The target is a dinitrogenase iron-molybdenum cofactor biosynthesis domain-containing protein from Shuttleworthia. The site combines a helical surface with neighbouring loops and strand residues, mixing hydrophobic and charged side chains.

Target sequence: MPDRRIPMGLNYVAVTYDAGKPIPRFEKASYFNIYYVKAGKYSHGQMLSTLDIPADQLVDQLTAMRIKRVIARDFAPKSMALLRKAGIEFYGFSGGTDAAIAAYTRGELSPL

Starting binder, a nanobody (VHH): QVQLVESGGGLVQAGGSLRLSCVVSGSYSNVIAWGWYRQAPGKQRELVAAILSNGYTYYVDSVKGRFTISKDNAKKTVYLQMNSLKPEDTADYFCNLMIREEGIRDVWGQGTQVTVSS

The predicted pose of the binder on its target:
């Protein structure tokens, strides 16, 4: 293995997104909103399309981007198993995107 | 065994363009993604662009609109077209193949230097 570790992704969090709606369940989202989180602060990065992507490919998308944390309203059992196998922490939240990432950043969410 | 060899780096003036190539040789399966990463002196390696096996593409915000990742399956080659280059794009650029074997495995090339002068 190369000795060059990749520390990226530790501070990035994906949040499911549908415009004008509370954050959707993992498998039903149109987008991931990607946030950078450090030192109690967050900033929005970019939005990634997830429309019509099966759960295993959604997990591969997060893996390829080195994202280790995801927030959604909820997760199907198959998605939870895939996320665990990929080493991705996942969190449930009911509410809007900004509220979800703010609660996460304040340490108010526990992984499922 | 799989090996990645990058080429196409060099010195270019700001505003210029370069095309990086990554030739993949050997046998592999279960590809998750093809990627380009970069590392500037004193900084951590960062993902620049990726193509997932389902065709989805990703770009870091700082290069979006300027860089394009593509691949040619017949040539087993992944490209990074870099336009409108800025001094802050100066870095070693590394090709990556991410595959699923037992767990996630990264295969890296040796890197190709890109230097953008002002």
């Amino acid at each position: 293995m190369p000795d060059r570790r990749i520390p990226m992704g530790l501070n990035y969090v994906a949040v499911t997104y549908d415009a004008g709606k509370p954050i959707p369940r993992f498998e039903k989202a149109s987008y991931f909103n990607i946030y950078y989180v450090k030192a109690g602060k967050y900033s929005h990065g970019q939005m990634l399309s997830t429309l019509d992507i099966p759960a295993d490919q959604l997990v591969d998308q997060l893996t390829a981007m080195r994202i280790k944390r995801v927030i959604a309203r909820d997760f199907a059992p198959k998605s939870m198993a895939l996320l665990r196998k990929a080493g991705i922490e996942f969190y449930g939240f009911s509410g809007g995107t900004d509220a979800a990432i703010a609660a996460y950043t304040r340490g108010e969410l526990s992984p499922l | 065994q799989v090996q990645l060899v990058e080429s196409g780096g060099g010195l270019v003036q700001a505003g210029g363009s370069l095309r990086l190539s990554c030739v993949v040789s050997g046998s592999y399966s279960n590809v998750i993604a093809w990627g380009w990463y970069r590392q500037a002196p004193g900084k951590q390696r960062e993902l620049v662009a990726a193509i997932l096996s389902n065709g989805y593409t990703y770009y870091v915000d700082s290069v979006k609109g300027r860089f394009t990742i593509s691949k040619d399956n017949a040539k087993k080659t992944v490209y990074l077209q870099m336009n409108s280059l800025k001094p802050e794009d100066t870095a070693d650029y590394f090709c990556n193949l991410m595959i699923r074997e037992e767990g996630i495995r990264d295969v890296w090339g040796q890197g190709t230097q890109v230097t953008v002068s002002s």

All structures here are computer models, and all effects on binding are predicted from them rather than measured. Residues are numbered sequentially along each chain, not by an antibody scheme. Every substitution is in the binder, and each mutant is built from, and compared with, the best design so far.

What does M98W do in CDR3?

Result: Computed binding goes down sharply. M98 rests against the target's T63, A64 and R66, whereas the tryptophan mutant cannot be placed reliably on the target. A rigid double ring is probably too bulky for the space the flexible methionine occupies.

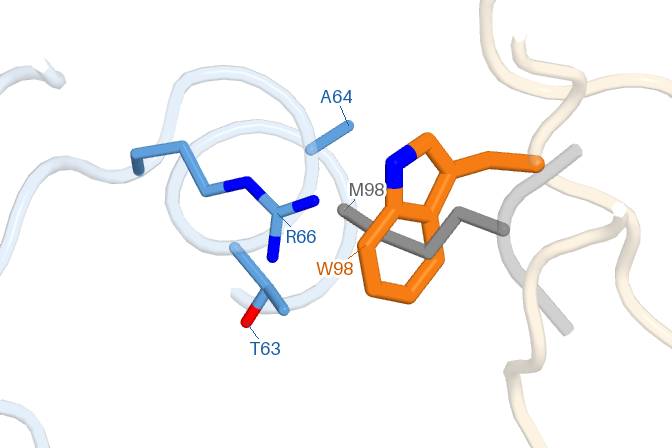
M98W beside target T63, A64 and R66, with the old side chain gray, the new one orange and the target's residues blue. Only one of the repeated predictions is pictured each time, with dashes for its possible hydrogen bonds; the text counts only contacts that most of the models share.

How does I104V, also in CDR3, fare?

Result: It ranks about the same. Valine meets the target's T63 just as isoleucine does, so the extra carbon seems to add little. The starting design stays.

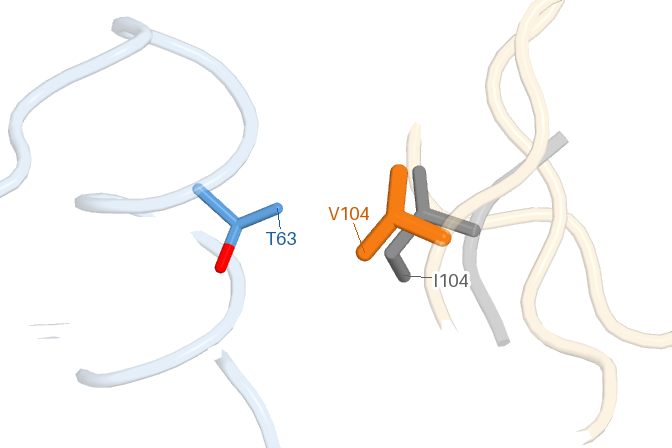
I104V next to target T63.

What happens with Y56W/M98I/I104V, across CDR2 and CDR3?

Result: This mutant ranks higher and becomes the best design so far. Y56 lies against the target's L48 and Q61, while W56 keeps Q61 and trades L48 for I53 and M65. I98 only grazes the residues methionine touched, and V104 adds target A86 to T63. Binder Y37 and L52 lose touch with target M8 and A64, respectively. The broad tryptophan ring plausibly suits its hydrophobic neighbours, but its share of the gain is not isolated.

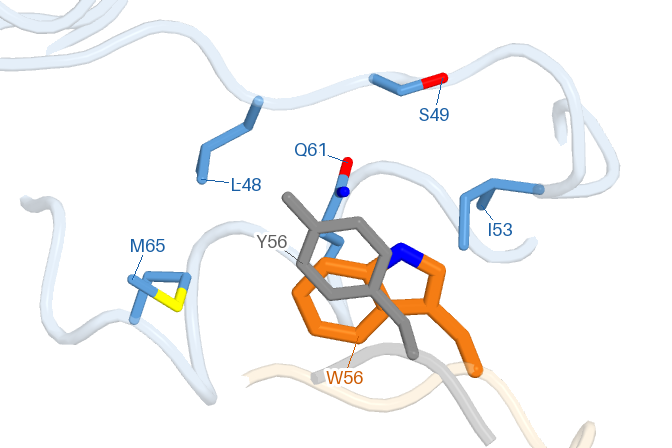
Y56W among target L48, I53, Q61 and M65.

What comes of pairing CDR2 and CDR3 substitutions in L52I/R100H?

Result: The pair is far inferior by the score and is dropped. Beforehand, L52 touches the target's D60 and Q61, and R100 forms a salt bridge with that same D60. Afterwards, no dependable binding arrangement emerges. Histidine is shorter than arginine and mostly uncharged, so a lost salt bridge is a possible cause, though this mutant cannot separate the substitutions.

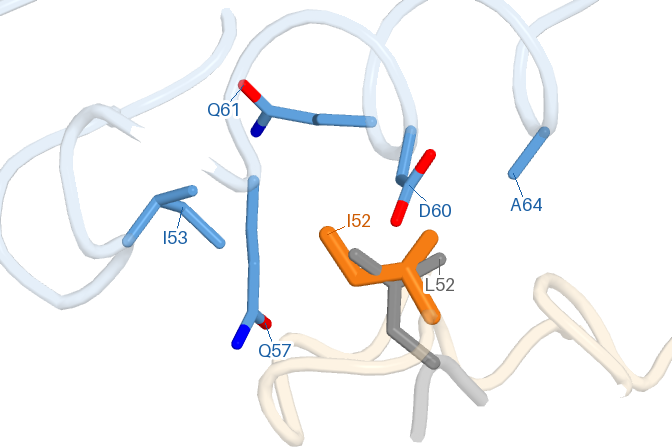
L52I, with the mutant laid onto the earlier design's pose, near target I53, D60 and Q61.

How does I32V/N54S, in CDR1 and CDR2, affect the interface?

Result: It is expected to enhance affinity, and both substitutions are carried forward. V32 preserves the contacts with target D60 and T63. Like asparagine, S54 hydrogen-bonds to target Q57, but it adds a backbone hydrogen bond to that residue and nestles against target P54. Binder S53 now bonds to Q57 too, and binder A33 and I98 settle against target A64 and T63, respectively. Smaller side chains may let the surfaces sit closer, although neither substitution can be credited alone.

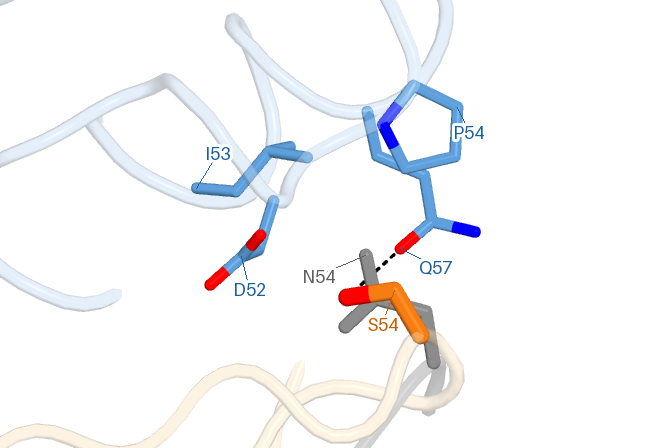
N54S beside target D52, I53, P54 and Q57.

What is the effect of S54Y/V104M, in CDR2 and CDR3?

Result: Computed binding goes down, so neither is kept. Y54 spreads over the target's I53, P54 and Q57 but gives up serine's hydrogen bonds to Q57, and binder S53 loses its bond as well. M104 reaches target T63 in addition to A86. The added packing apparently fails to repay the lost polar contacts.

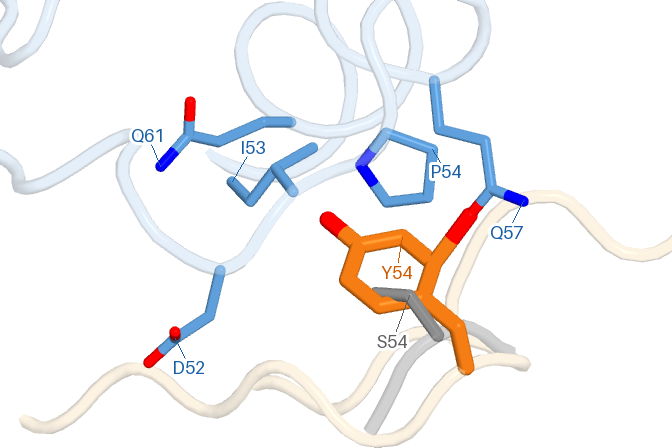
S54Y with target I53, P54 and Q57.

Where does the CDR2 mutant L52V/S54L rank?

Result: It ranks far lower and is set aside. L52 leans on the target's D60 and Q61, whereas the shorter valine only skims Q57, D60 and A64. L54 touches target Q57 without serine's hydrogen bonds or its contact with P54, and binder W56 parts from target I53. The loop seems to lose both packing and polar anchoring.

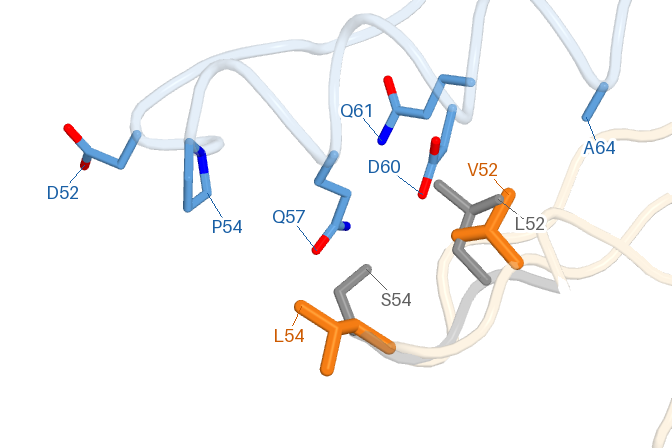
L52V/S54L facing target P54, Q57, D60, Q61 and A64.

What follows from W56V/D106Y, in CDR2 and CDR3?

Result: These substitutions are expected to reduce affinity greatly and are not kept. W56 covers the target's I53, Q61 and M65, and D106 forms a salt bridge with target R66, but the mutant yields no trustworthy complex. Valine offers much less surface and tyrosine has no negative charge, so either could be responsible.

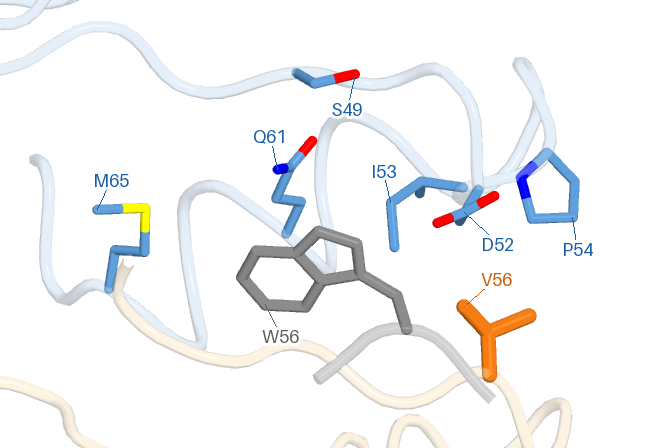
W56V near target I53, Q61 and M65.

How does Y58F in CDR2 compare?

Result: Computed binding is essentially unchanged, and Y58 stays. Either ring rests on the target's M65, suggesting that the hydroxyl matters little here. A new contact between binder R45 and target I6 brings no evident advantage.

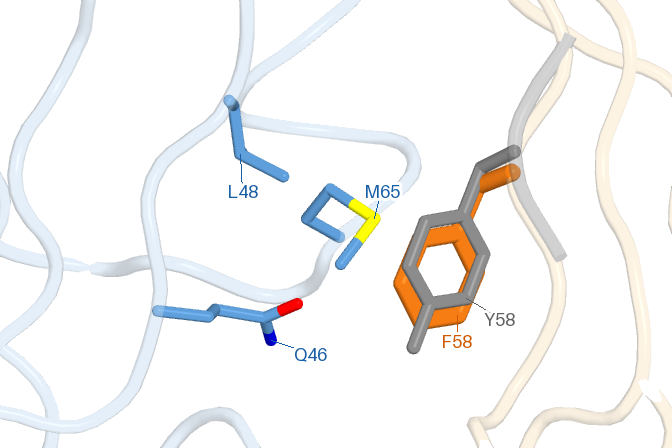
Y58F alongside target Q46, L48 and M65.

What does L52I in CDR2 do on its own?

Result: It is superior by the score and joins the best design so far. Isoleucine keeps the target's D60 and Q61 and also reaches I53, although binder S53 and S54 each lose a hydrogen bond to target Q57. Branching closer to the backbone may fit this surface better. This points to R100H as the likelier problem in L52I/R100H, though the surrounding design has since changed.

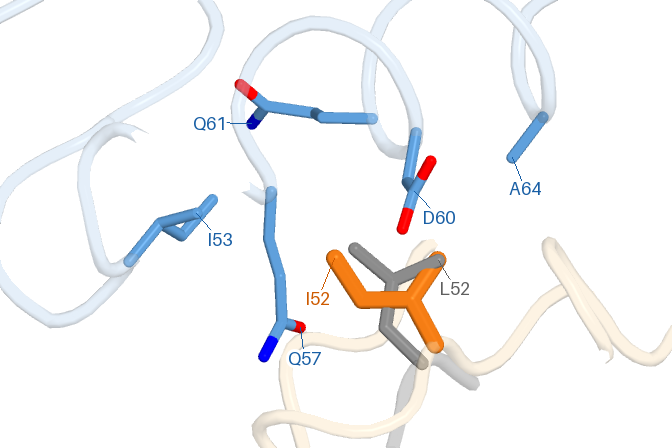
L52I among target I53, Q57, D60, Q61 and A64.

What happens when CDR1 receives V32D?

Result: The mutant ranks much lower, and V32 stays. Valine sits against the target's D60 and T63, while with aspartate the binder's placement becomes uncertain. A negative charge next to target D60 is probably repelled, and would also be costly to shield from water.

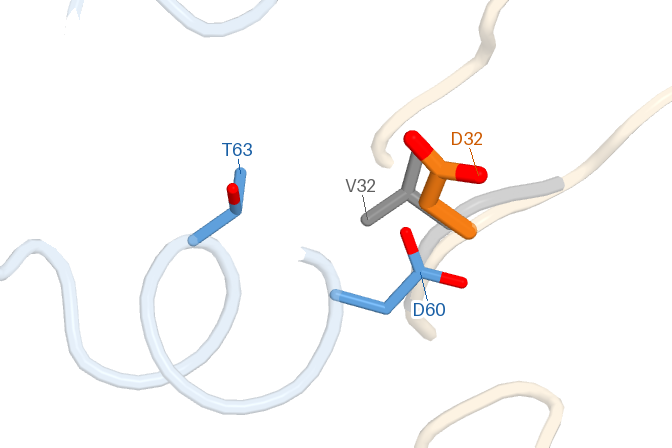
V32D, with the mutant laid onto the earlier design's pose, beside target D60 and T63.

How does S54H/N96H, in CDR2 and CDR3, perform?

Result: It is inferior by the score and is not adopted. H54 keeps the backbone hydrogen bond to target Q57, bonds to the backbone of target D52, and lies against D52, I53 and P54. However, N96 hydrogen-bonds to target R66, which H96 hardly reaches. Binder I98 trades R66 for target A64, and binder V32 and A33 lose target T63 and A64, respectively. The losses around the helix and R66 may outweigh the gains at the loop.

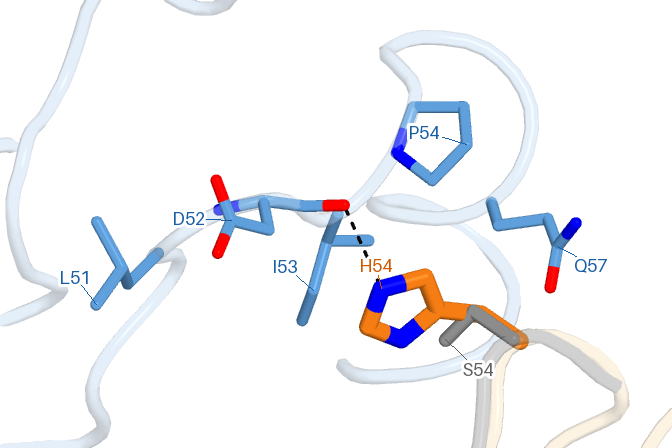
S54H next to target D52, I53, P54 and Q57.

What does S53Q/G103Y change in CDR2 and CDR3?

Result: Computed binding goes up, and both substitutions are retained. Position 53 makes only glancing contact with target Q57 before and after. Y103 lies against target K85, which glycine scarcely touches. Binder V104 gains a backbone-to-backbone hydrogen bond with K85, binder R100 reaches target L82, and binder S54 regains a hydrogen bond to Q57. An aromatic ring suits lysine's long side chain, making tyrosine the more plausible contributor, but it is not tested alone.

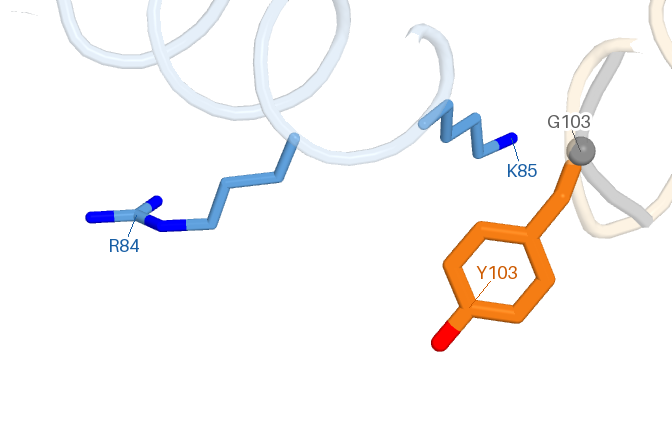
G103Y beside target R84 and K85.

What is the consequence of W56Q in CDR2?

Result: It is expected to reduce affinity sharply, so W56 remains. Tryptophan spans the target's I53, Q61 and M65, whereas glutamine merely brushes D52 and I53. Binder Y58 picks up packing and a hydrogen bond with target Q61, but binder I52 loses target D60 and binder S54 loses a bond to target Q57. This lone substitution suggests that the large ring both covers a hydrophobic patch and steadies its neighbours.

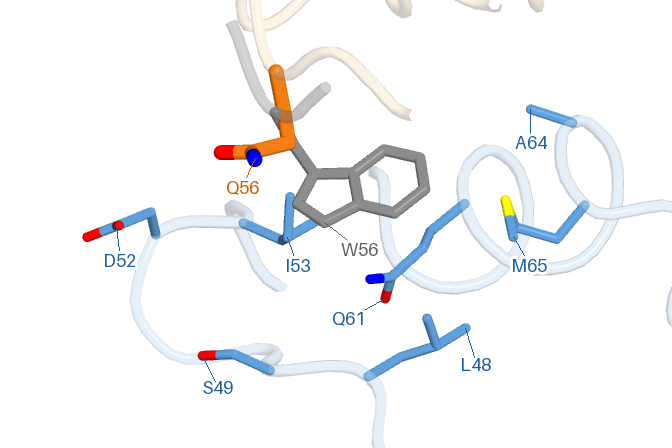
W56Q among target D52, I53, Q61 and M65.

How does S54N/Y58D/I98V, across CDR2 and CDR3, turn out?

Result: Computed binding goes down steeply, and none of these is kept. Beforehand, S54 engages target P54 and Q57, Y58 rests on target M65, and I98 meets target T63 and R66. The mutant has no convincing bound model, so its contacts cannot explain the drop. Replacing a ring with a charge beside methionine is one reasonable suspect.

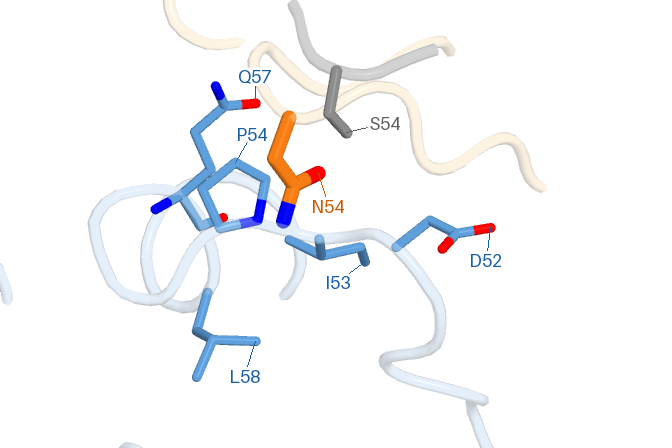
S54N, with the mutant laid onto the earlier design's pose, near target I53, P54 and Q57.

What does I52F/S54N/W56L do within CDR2?

Result: The mutant ranks far lower and is rejected. The binder shifts, with F52 leaving target D60 to touch Q61, A64 and M65. N54 keeps a hydrogen bond to target Q57 but loses the backbone bond and target P54, and L56 retains only target I53. Binder Y37 now bonds to the backbone of target A64, and binder Y58 and Y59 engage target Q46, while binder V32, A33 and I98 lose their contacts with target T63 or A64. Moving bulk from position 56 to 52 may unseat the binder, though the individual effects are unresolved.

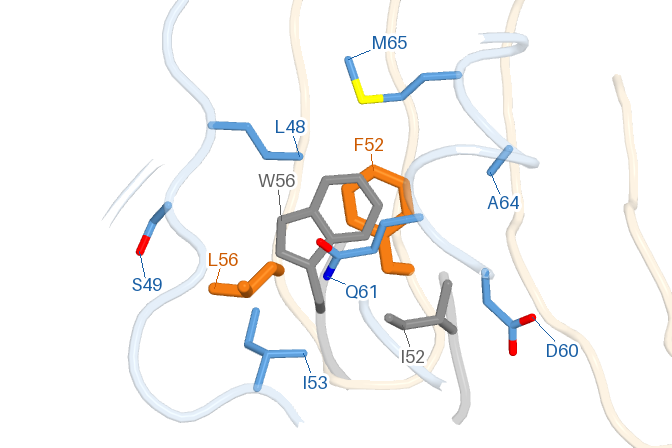
I52F/W56L facing target I53, D60, Q61, A64 and M65.

The best design overall carries I32V/L52I/S53Q/N54S/Y56W/M98I/G103Y/I104V. It ranks far higher than the starting nanobody, and its interface is predicted with confidence.

Final sequence: QVQLVESGGGLVQAGGSLRLSCVVSGSYSNVVAWGWYRQAPGKQRELVAAIIQSGWTYYVDSVKGRFTISKDNAKKTVYLQMNSLKPEDTADYFCNLIIREEYVRDVWGQGTQVTVSS

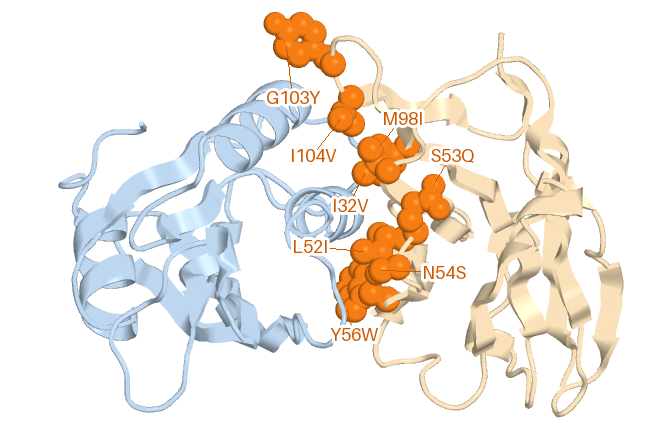
The whole final complex, with the target pale blue, the binder pale orange and side chains that differ from the start as orange spheres.

What, then, does this target want from a binder?

In CDR2, the predictions favor tryptophan at 56 over the target's I53, Q61 and M65, isoleucine at 52 against target D60 and Q61, and a small serine at 54 hydrogen-bonding to target Q57. Either tyrosine or phenylalanine at 58 suits target M65. Compact hydrophobic residues at 32 and 98 sit by target T63, while tyrosine at 103 and valine at 104 extend the interface to target K85 and A86. The gains involving 32, 54, 98, 103 and 104 come only from combined substitutions, so those preferences are less certain.

The favored design also matches the target's charges, with binder R100 opposite D60, and binder D106, N96 and Y37 around R66. The predictions argue against an acidic residue at 32, tryptophan at 98 and a smaller side chain in place of the ring at 56. Combinations that enlarge 54, put valine or phenylalanine at 52, place a charge at 58, or replace N96, R100 or D106 also rank lower.